Substitutions in a nanobody designed against ribosomal protein bS6

The target is small ribosomal subunit protein bS6 from Spirochaetota: MRDYEFTVIFDANEEKTTAGLELVTQAFAEKGVIITKQDDMGVRTLAYLIKKQDKGHYVYFELQADPADIKGYEKQFLLAPQILKFLFVKKEIHAPKKKD

The starting binder is a nanobody (VHH): QVQLQESGGGLVQPGGSLRLSCAASGFTVNDYIMSWVRQAPGEGREWVSSILPNTDVTYYADSVKGRFTIARDNVKNTLYLLMDSLKSDDTAVYYCARIPGIGESASWGQGTQVTVSS

Backbone model:
Amino acid sequence: MRDYEFTVIFDANEEKTTAGLELVTQAFAEKGVIITKQDDMGVRTLAYLIKKQDKGHYVYFELQADPADIKGYEKQFLLAPQILKFLFVKKEIHAPKKKD
Amino acid sequence: QVQLQESGGGLVQPGGSLRLSCAASGFTVNDYIMSWVRQAPGEGREWVSSILPNTDVTYYADSVKGRFTIARDNVKNTLYLLMDSLKSDDTAVYYCARIPGIGESASWGQGTQVTVSS
């Protein structure tokens, strides 16, 4: 289990935003991802068009997840029409070095 | 306001059983993904089980599969964790968690202590 930041941009249509979040959170529940923070950042203007959209609904997560599962999520989310863009970033562990 | 209150923890011998409860207020349990997560002293959080909204679809960590059962009672608006065949490795504080929807925050209870000791 490692700590991740996960940012996802959903289609800003309210129904598609809700369906996209359900898809993401159900995938996480199936694999036992622990959501430690979820921040709904709202609808924002995109820097460029994505799937013919100039706006997206941003949600930010902090997660505890198994690194082995991340590629599976990425493959699944790339295929989801409700998801415009997403990014997983592995968080650096900020702990003192342990001596042997 | 959203509140989660775990109860039912205690001291139990190996091989024993407990039922944990998570009483919820301010939301309908059946509308959310609900989870149990545990944390042993000096260790990180460990996911235990989840139940999907509006269905009987459940998921379990391999470490508890076949021994633990997650359930909800929609009349009492309460989530349960039925724990059988308890082992010393199950000793932890158990939290119930609500997975939030759009515009909502993650919600956790205060936890209930389970201690499995001879």

The site spans a helical face of the target and the neighboring strands. The nanobody's CDR1 and CDR2 meet the helix around target Thr25 to Glu30, framework residues Val37, Trp47 and Trp108 gather around target Ile34, and CDR3 reaches toward target Gln38 and Asp40. Numbering runs sequentially along each chain, with no antibody scheme, and all substitutions are in the binder. The structures and binding outcomes are all predictions, with no measurements behind them.

The first design makes Ile33Thr/Glu104Thr in the starting sequence. Ile33 in CDR1 rests against target Thr25, Gln26 and Ala29, while Glu104 in CDR3 only grazes target Gln38. The result is a large predicted loss, and the start remains the current lead. No reliable pose emerges. Threonine may offer the helix too little nonpolar surface, but the two substitutions cannot be separated.

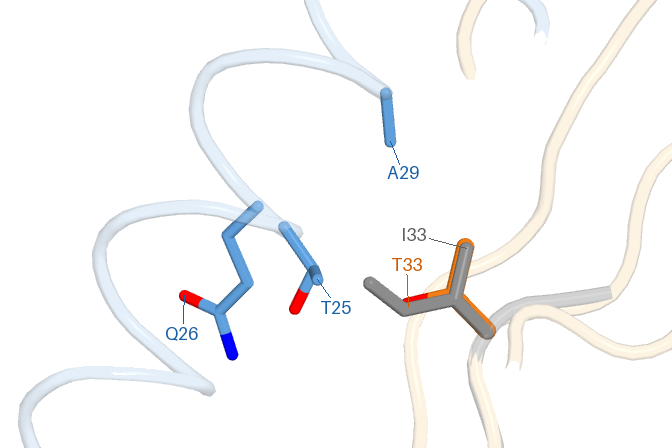
Ile33Thr is overlaid on the earlier pose, with the old side chain gray, the new one orange, and target Thr25, Gln26 and Ala29 blue. In every panel, a dashed line is a polar contact in that particular model; the text follows the consensus of the predictions, so the two can differ.

Ser105Asn changes a CDR3 residue with no stable contact to the target. Predicted binding is essentially unchanged, so serine stays. Asparagine finds no steady partner either, which probably explains the indifference.

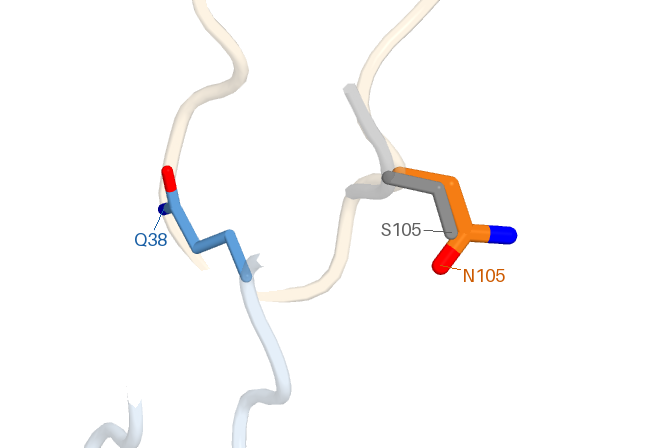
Ser105Asn is shown with target Gln38.

Gly101Gln adds a side chain in CDR3, where glycine just brushes target Leu21 and Gln38. This is predicted to improve binding, and the design becomes the current lead. Glutamine touches the same residues just as lightly, but neighboring binder Ile102 now also meets target His57. The benefit may therefore be indirect, through the way the loop sits.

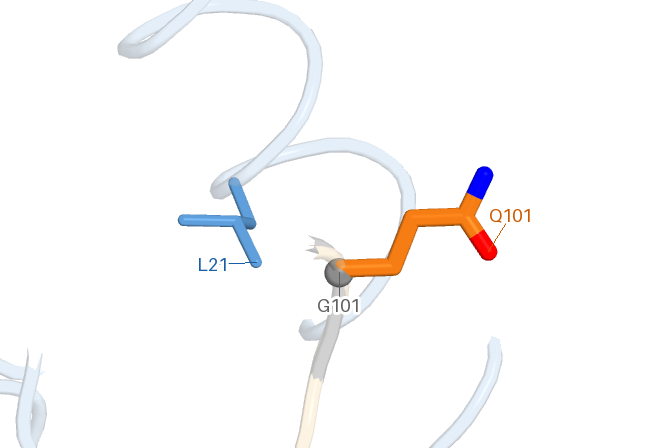
Gly101Gln is shown beside target Leu21.

Next comes Val57Arg, at a CDR2 position that makes no lasting contact with the target. A large predicted loss follows, and valine is kept. Arginine makes no lasting contact either, so the contacts do not explain this result.

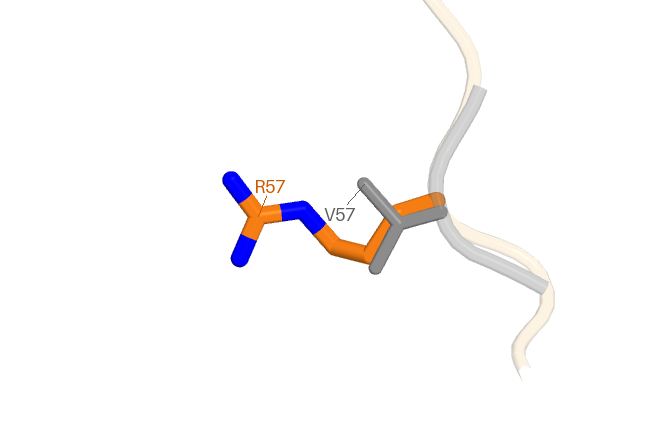
Val57Arg is shown with no target residue near enough to draw.

Ile33Asn puts an amide in place of the side chain lying against target Thr25, Gln26 and Ala29. It is predicted to impair binding severely and is dropped. The binder can no longer be placed with confidence. This time position 33 is changed alone, which suggests that this patch of helix favors isoleucine's nonpolar surface and shape.

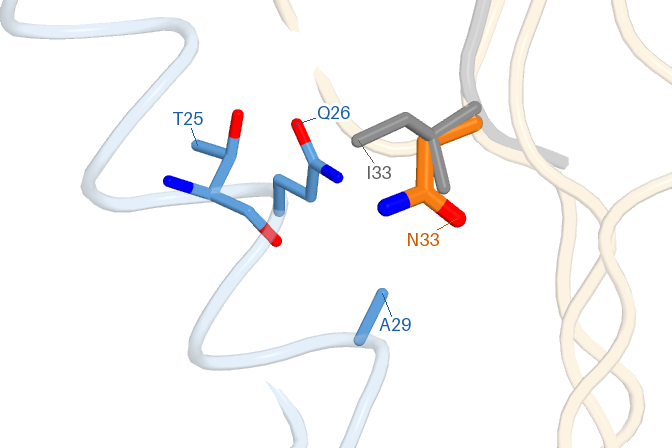
Ile33Asn faces target Thr25, Gln26 and Ala29.

In Ile102Tyr/Gly103Ala, the original isoleucine contacts target Thr17, Leu21 and His57, and the glycine backbone hydrogen-bonds to target Asp40. The pair brings a large predicted loss and is set aside. With no trustworthy pose, the cause is conjecture: the ring may be too bulky, or the added methyl may disfavor the backbone shape that reaches Asp40.

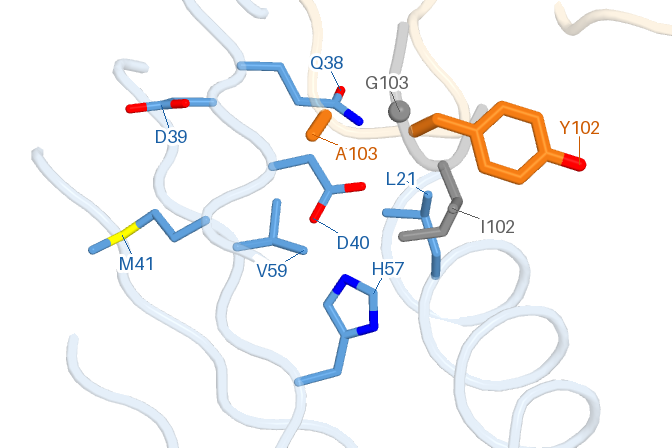
Ile102Tyr/Gly103Ala is laid onto the earlier pose near target Leu21, Gln38, Asp40 and His57.

Ile33Trp/Tyr59Phe alters two contacts with the helix, those of Ile33 with target Thr25, Gln26 and Ala29 and of CDR2 Tyr59 with target Ala29 and Glu30. Predicted binding falls sharply, leaving the current lead in place. No convincing complex forms. Tryptophan could crowd the helix, although losing the tyrosine hydroxyl may also matter.

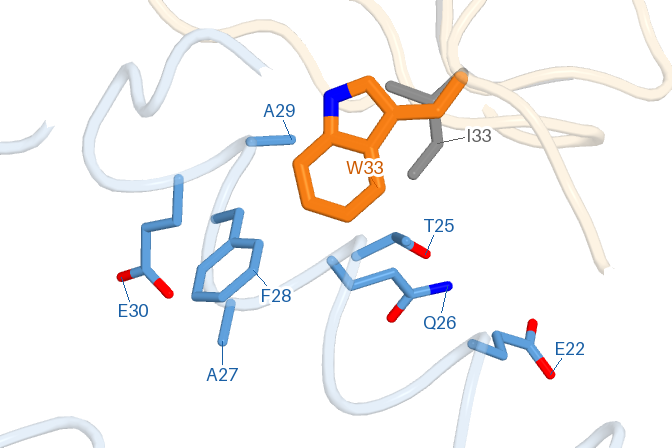
Ile33Trp is overlaid on the earlier pose beside target Glu22 and Thr25 through Glu30.

Ser50Ile/Ile102Trp enlarges two side chains. Ser50 in CDR2 scarcely reaches target Ala29, and Ile102 lies against target Thr17, Leu21 and His57. The predicted loss is large, and neither substitution is kept. The pose is uncertain, and extra bulk at either position might prevent the surfaces from closing together.

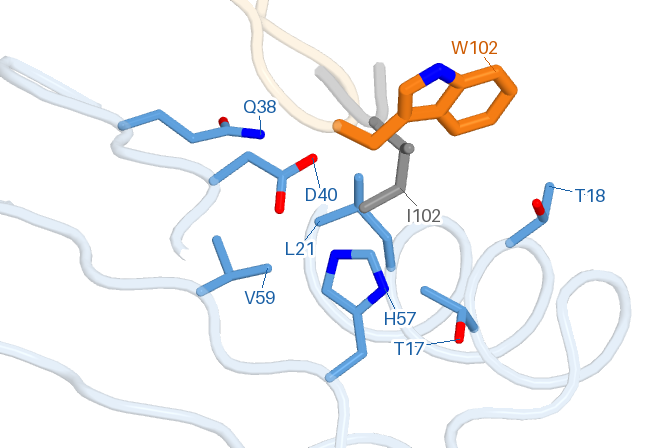
Ile102Trp is placed on the earlier pose near target Thr17, Thr18, Leu21 and His57.

Pro100Gly removes a CDR3 ring that leans on target Gln38. It is predicted to impair binding greatly, so the current lead stands. No dependable pose is found. Glycine frees a backbone that proline restrains, and the loop, with the support it has in this design, may be unable to afford that freedom.

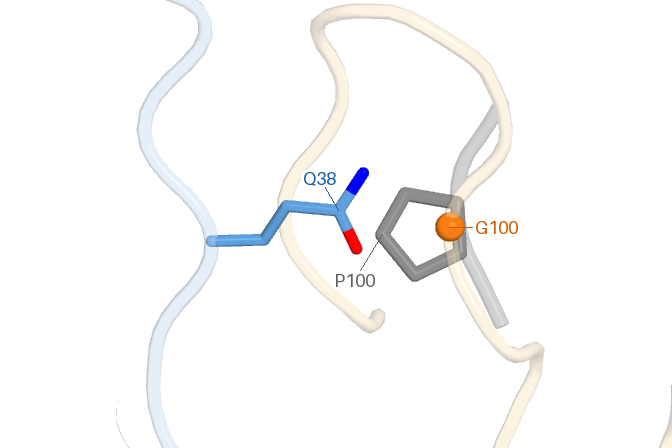
Pro100Gly is overlaid on the earlier pose beside target Gln38.

Leu52Gly strips away a CDR2 side chain that sits against target Gln26. The design shows a large predicted loss and is discarded. Its placement on the target is unresolved. Leucine probably supplies useful packing against the helix, and glycine may also loosen CDR2.

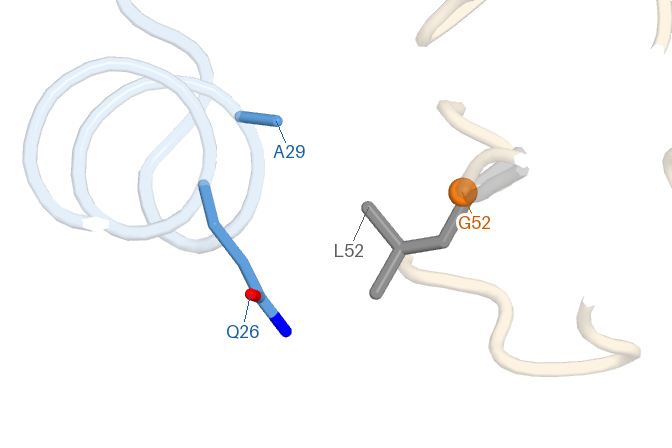
Leu52Gly is shown with target Gln26 and Ala29.

Gln101Tyr/Ile102Asn changes adjacent residues, the first skimming target Leu21 and Gln38 and the second contacting target Thr17, Leu21 and His57. The predicted loss is severe, and both stay as they were. There is no reliable complex to inspect. A polar amide seems a poor replacement for isoleucine beside Leu21, but the tyrosine could contribute too.

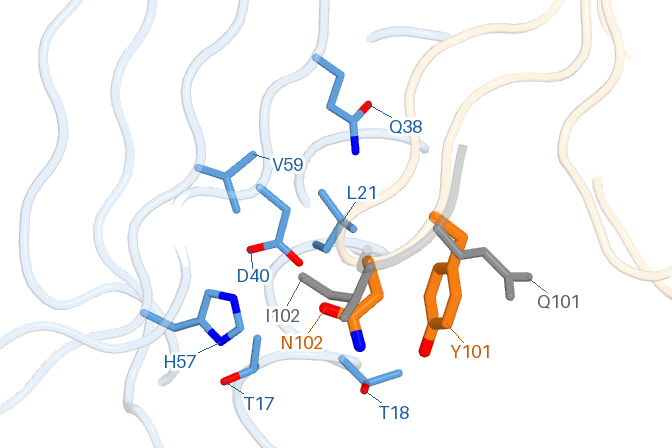
Gln101Tyr/Ile102Asn is laid onto the earlier pose near target Thr17, Leu21, Gln38 and His57.

Ile33Tyr/Ile102Tyr replaces both the isoleucine on target Thr25, Gln26 and Ala29 and the one on target Thr17, Leu21 and His57. Together they are predicted to impair binding heavily and are not carried forward. The binder finds no well-defined position, perhaps because one or both sites cannot accommodate a long, flat ring.

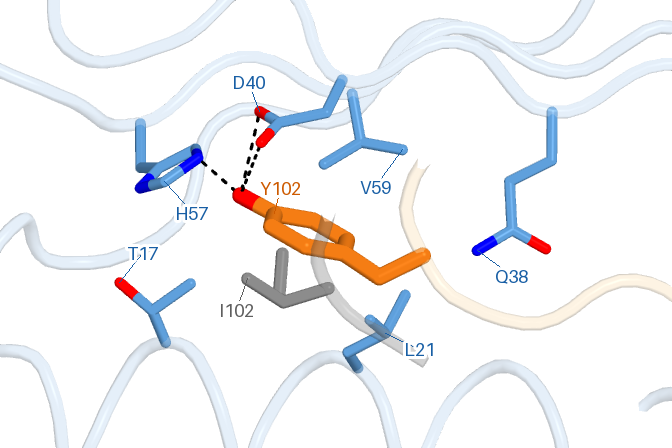
Ile102Tyr is shown among target Thr17, Leu21, Asp40 and His57.

Pro100Ala/Ala106Val changes two CDR3 residues, the proline resting on target Gln38 and an alanine that hardly reaches target Ile35. The outcome is a predicted gain, making this the current lead. Ala100 forms a backbone hydrogen bond to target Gln38, and Val106 packs against target Lys37. Replacing proline makes a backbone NH available, while valine offers more nonpolar surface to the lysine's hydrocarbon stem. Either or both could account for the gain.

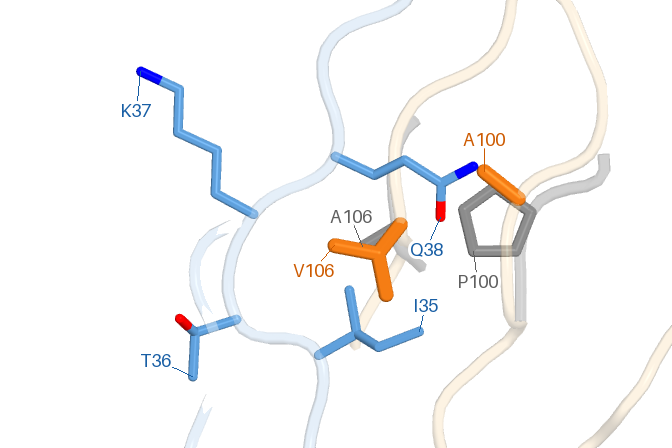
Pro100Ala/Ala106Val is shown along target Ile35 through Lys37 and Gln38.

Ile33Leu/Leu52Met keeps both positions hydrophobic. Ile33 touches target Thr25, Gln26 and Ala29, and Leu52 shares Gln26. This gives a predicted loss, and the current lead is retained. Leu33 still meets Thr25 and Ala29 but loses Gln26, which Met52 continues to touch. Side-chain shape appears to matter beyond hydrophobicity, though neither substitution is isolated.

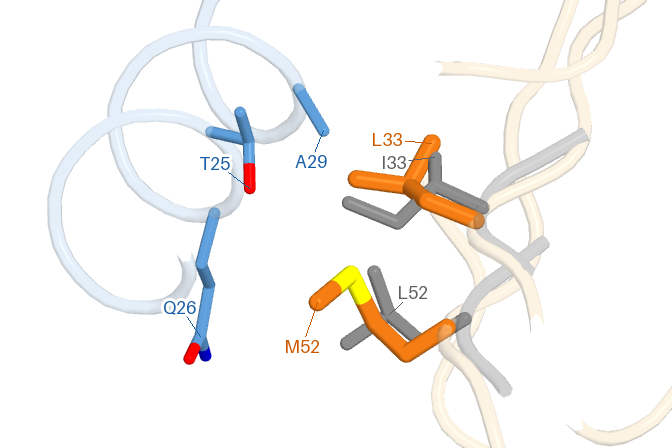
Ile33Leu/Leu52Met faces target Thr25, Gln26 and Ala29.

Ala100Ser/Ile102Asn introduces two polar side chains, where Ala100 bonds through its backbone to target Gln38 and Ile102 contacts target Thr17, Leu21 and His57. A large predicted loss rules the pair out. No credible pose remains. Both designs containing Asn102 fare this way, which points toward a need for nonpolar packing there, although each carries a second substitution.

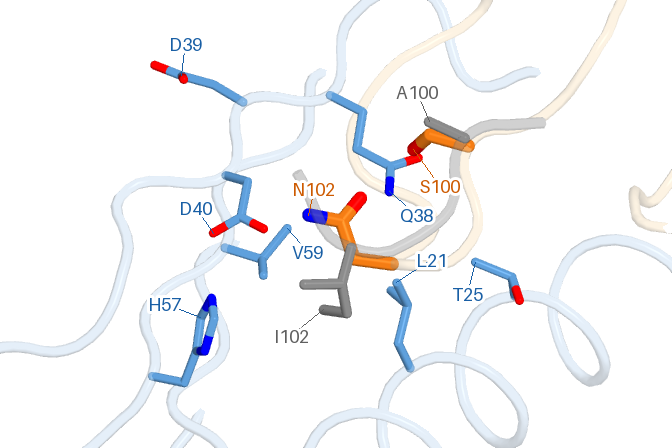
Ala100Ser/Ile102Asn is overlaid on the earlier pose near target Leu21, Gln38, Asp40 and His57.

Tyr59Ile exchanges the ring lying against target Ala29 and Glu30 for a branched aliphatic group. It is predicted to impair binding markedly, and tyrosine stays. The complex cannot be modelled with confidence. Isoleucine presumably lacks the reach or flat face that this end of the helix favors.

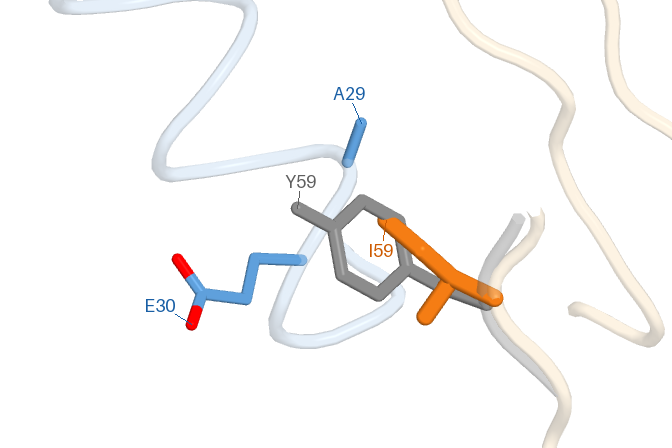
Tyr59Ile is placed on the earlier pose beside target Ala29 and Glu30.

Pro53Arg/Ala100Gly changes a CDR2 proline with no steady target contact and the alanine whose backbone bonds to target Gln38. The pair yields a predicted gain and becomes the current lead. Arg53 forms a salt bridge with target Glu22, and Gly100 keeps the backbone bond. Binder Ser105 now hydrogen-bonds to the backbone of target Gln38, Val106 picks up target Ile35, and Ile102 trades target Leu21 for Thr18, while Ile33 and Tyr59 both leave target Ala29. The salt bridge is a plausible cause, but it is not tested alone. Glycine at 100 earlier brought a large predicted loss, so its acceptance here probably depends on context, perhaps support from Val106 or Arg53.

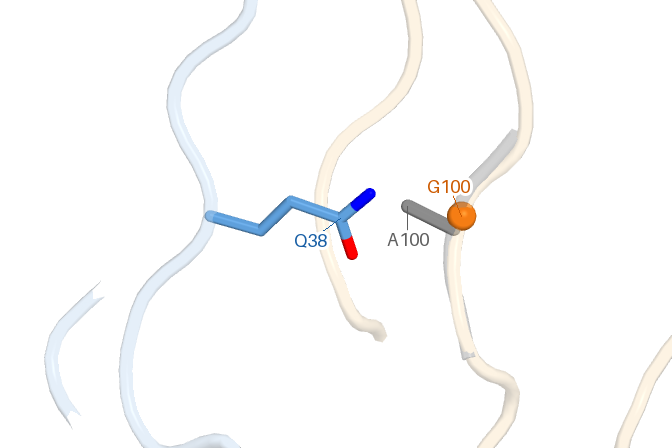
Ala100Gly is shown beside target Gln38.

That design is the best overall, carrying Pro53Arg/Pro100Gly/Gly101Gln/Ala106Val, with a large predicted gain over the start and a confidently modelled interface. Its sequence is: QVQLQESGGGLVQPGGSLRLSCAASGFTVNDYIMSWVRQAPGEGREWVSSILRNTDVTYYADSVKGRFTIARDNVKNTLYLLMDSLKSDDTAVYYCARIGQIGESVSWGQGTQVTVSS

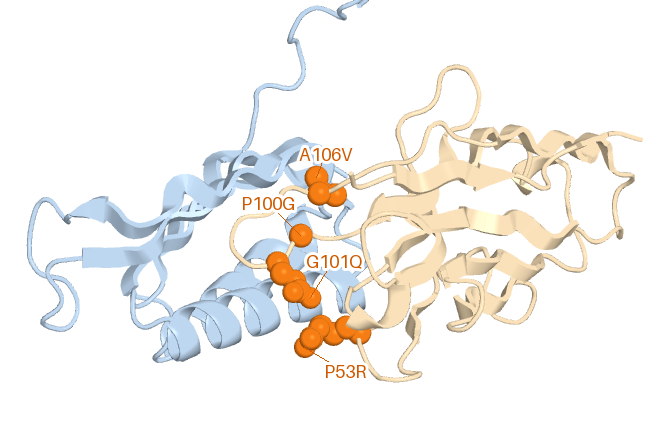
The whole final complex has the target in pale blue and the binder in pale orange, with side chains that differ from the start as orange spheres.

Along the target helix, the predictions favor closely fitted packing by binder Ile33 on Thr25 and Gln26, Leu52 on Gln26 and aromatic Tyr59 on Glu30. The best design adds a positive charge at binder position 53, opposite target Glu22. Hydrophobic Val37, Trp47 and Trp108 cover target Ile34, and Ile99 bridges target Thr25 and Ile35, though none of these is varied.

Along the strand, the predictions favor a CDR3 that offers its backbone to target Gln38 and Asp40. That means a small residue at 100 accompanied by valine at 106, with Gly103 retained. Glutamine is preferred to glycine at 101, and isoleucine remains the choice at 102, although it is never replaced alone. The predictions argue against polar or aromatic replacements at 33 and 102, removing the side chain at 52, isoleucine at 59, arginine at 57, and glycine at 100 without the accompanying substitutions.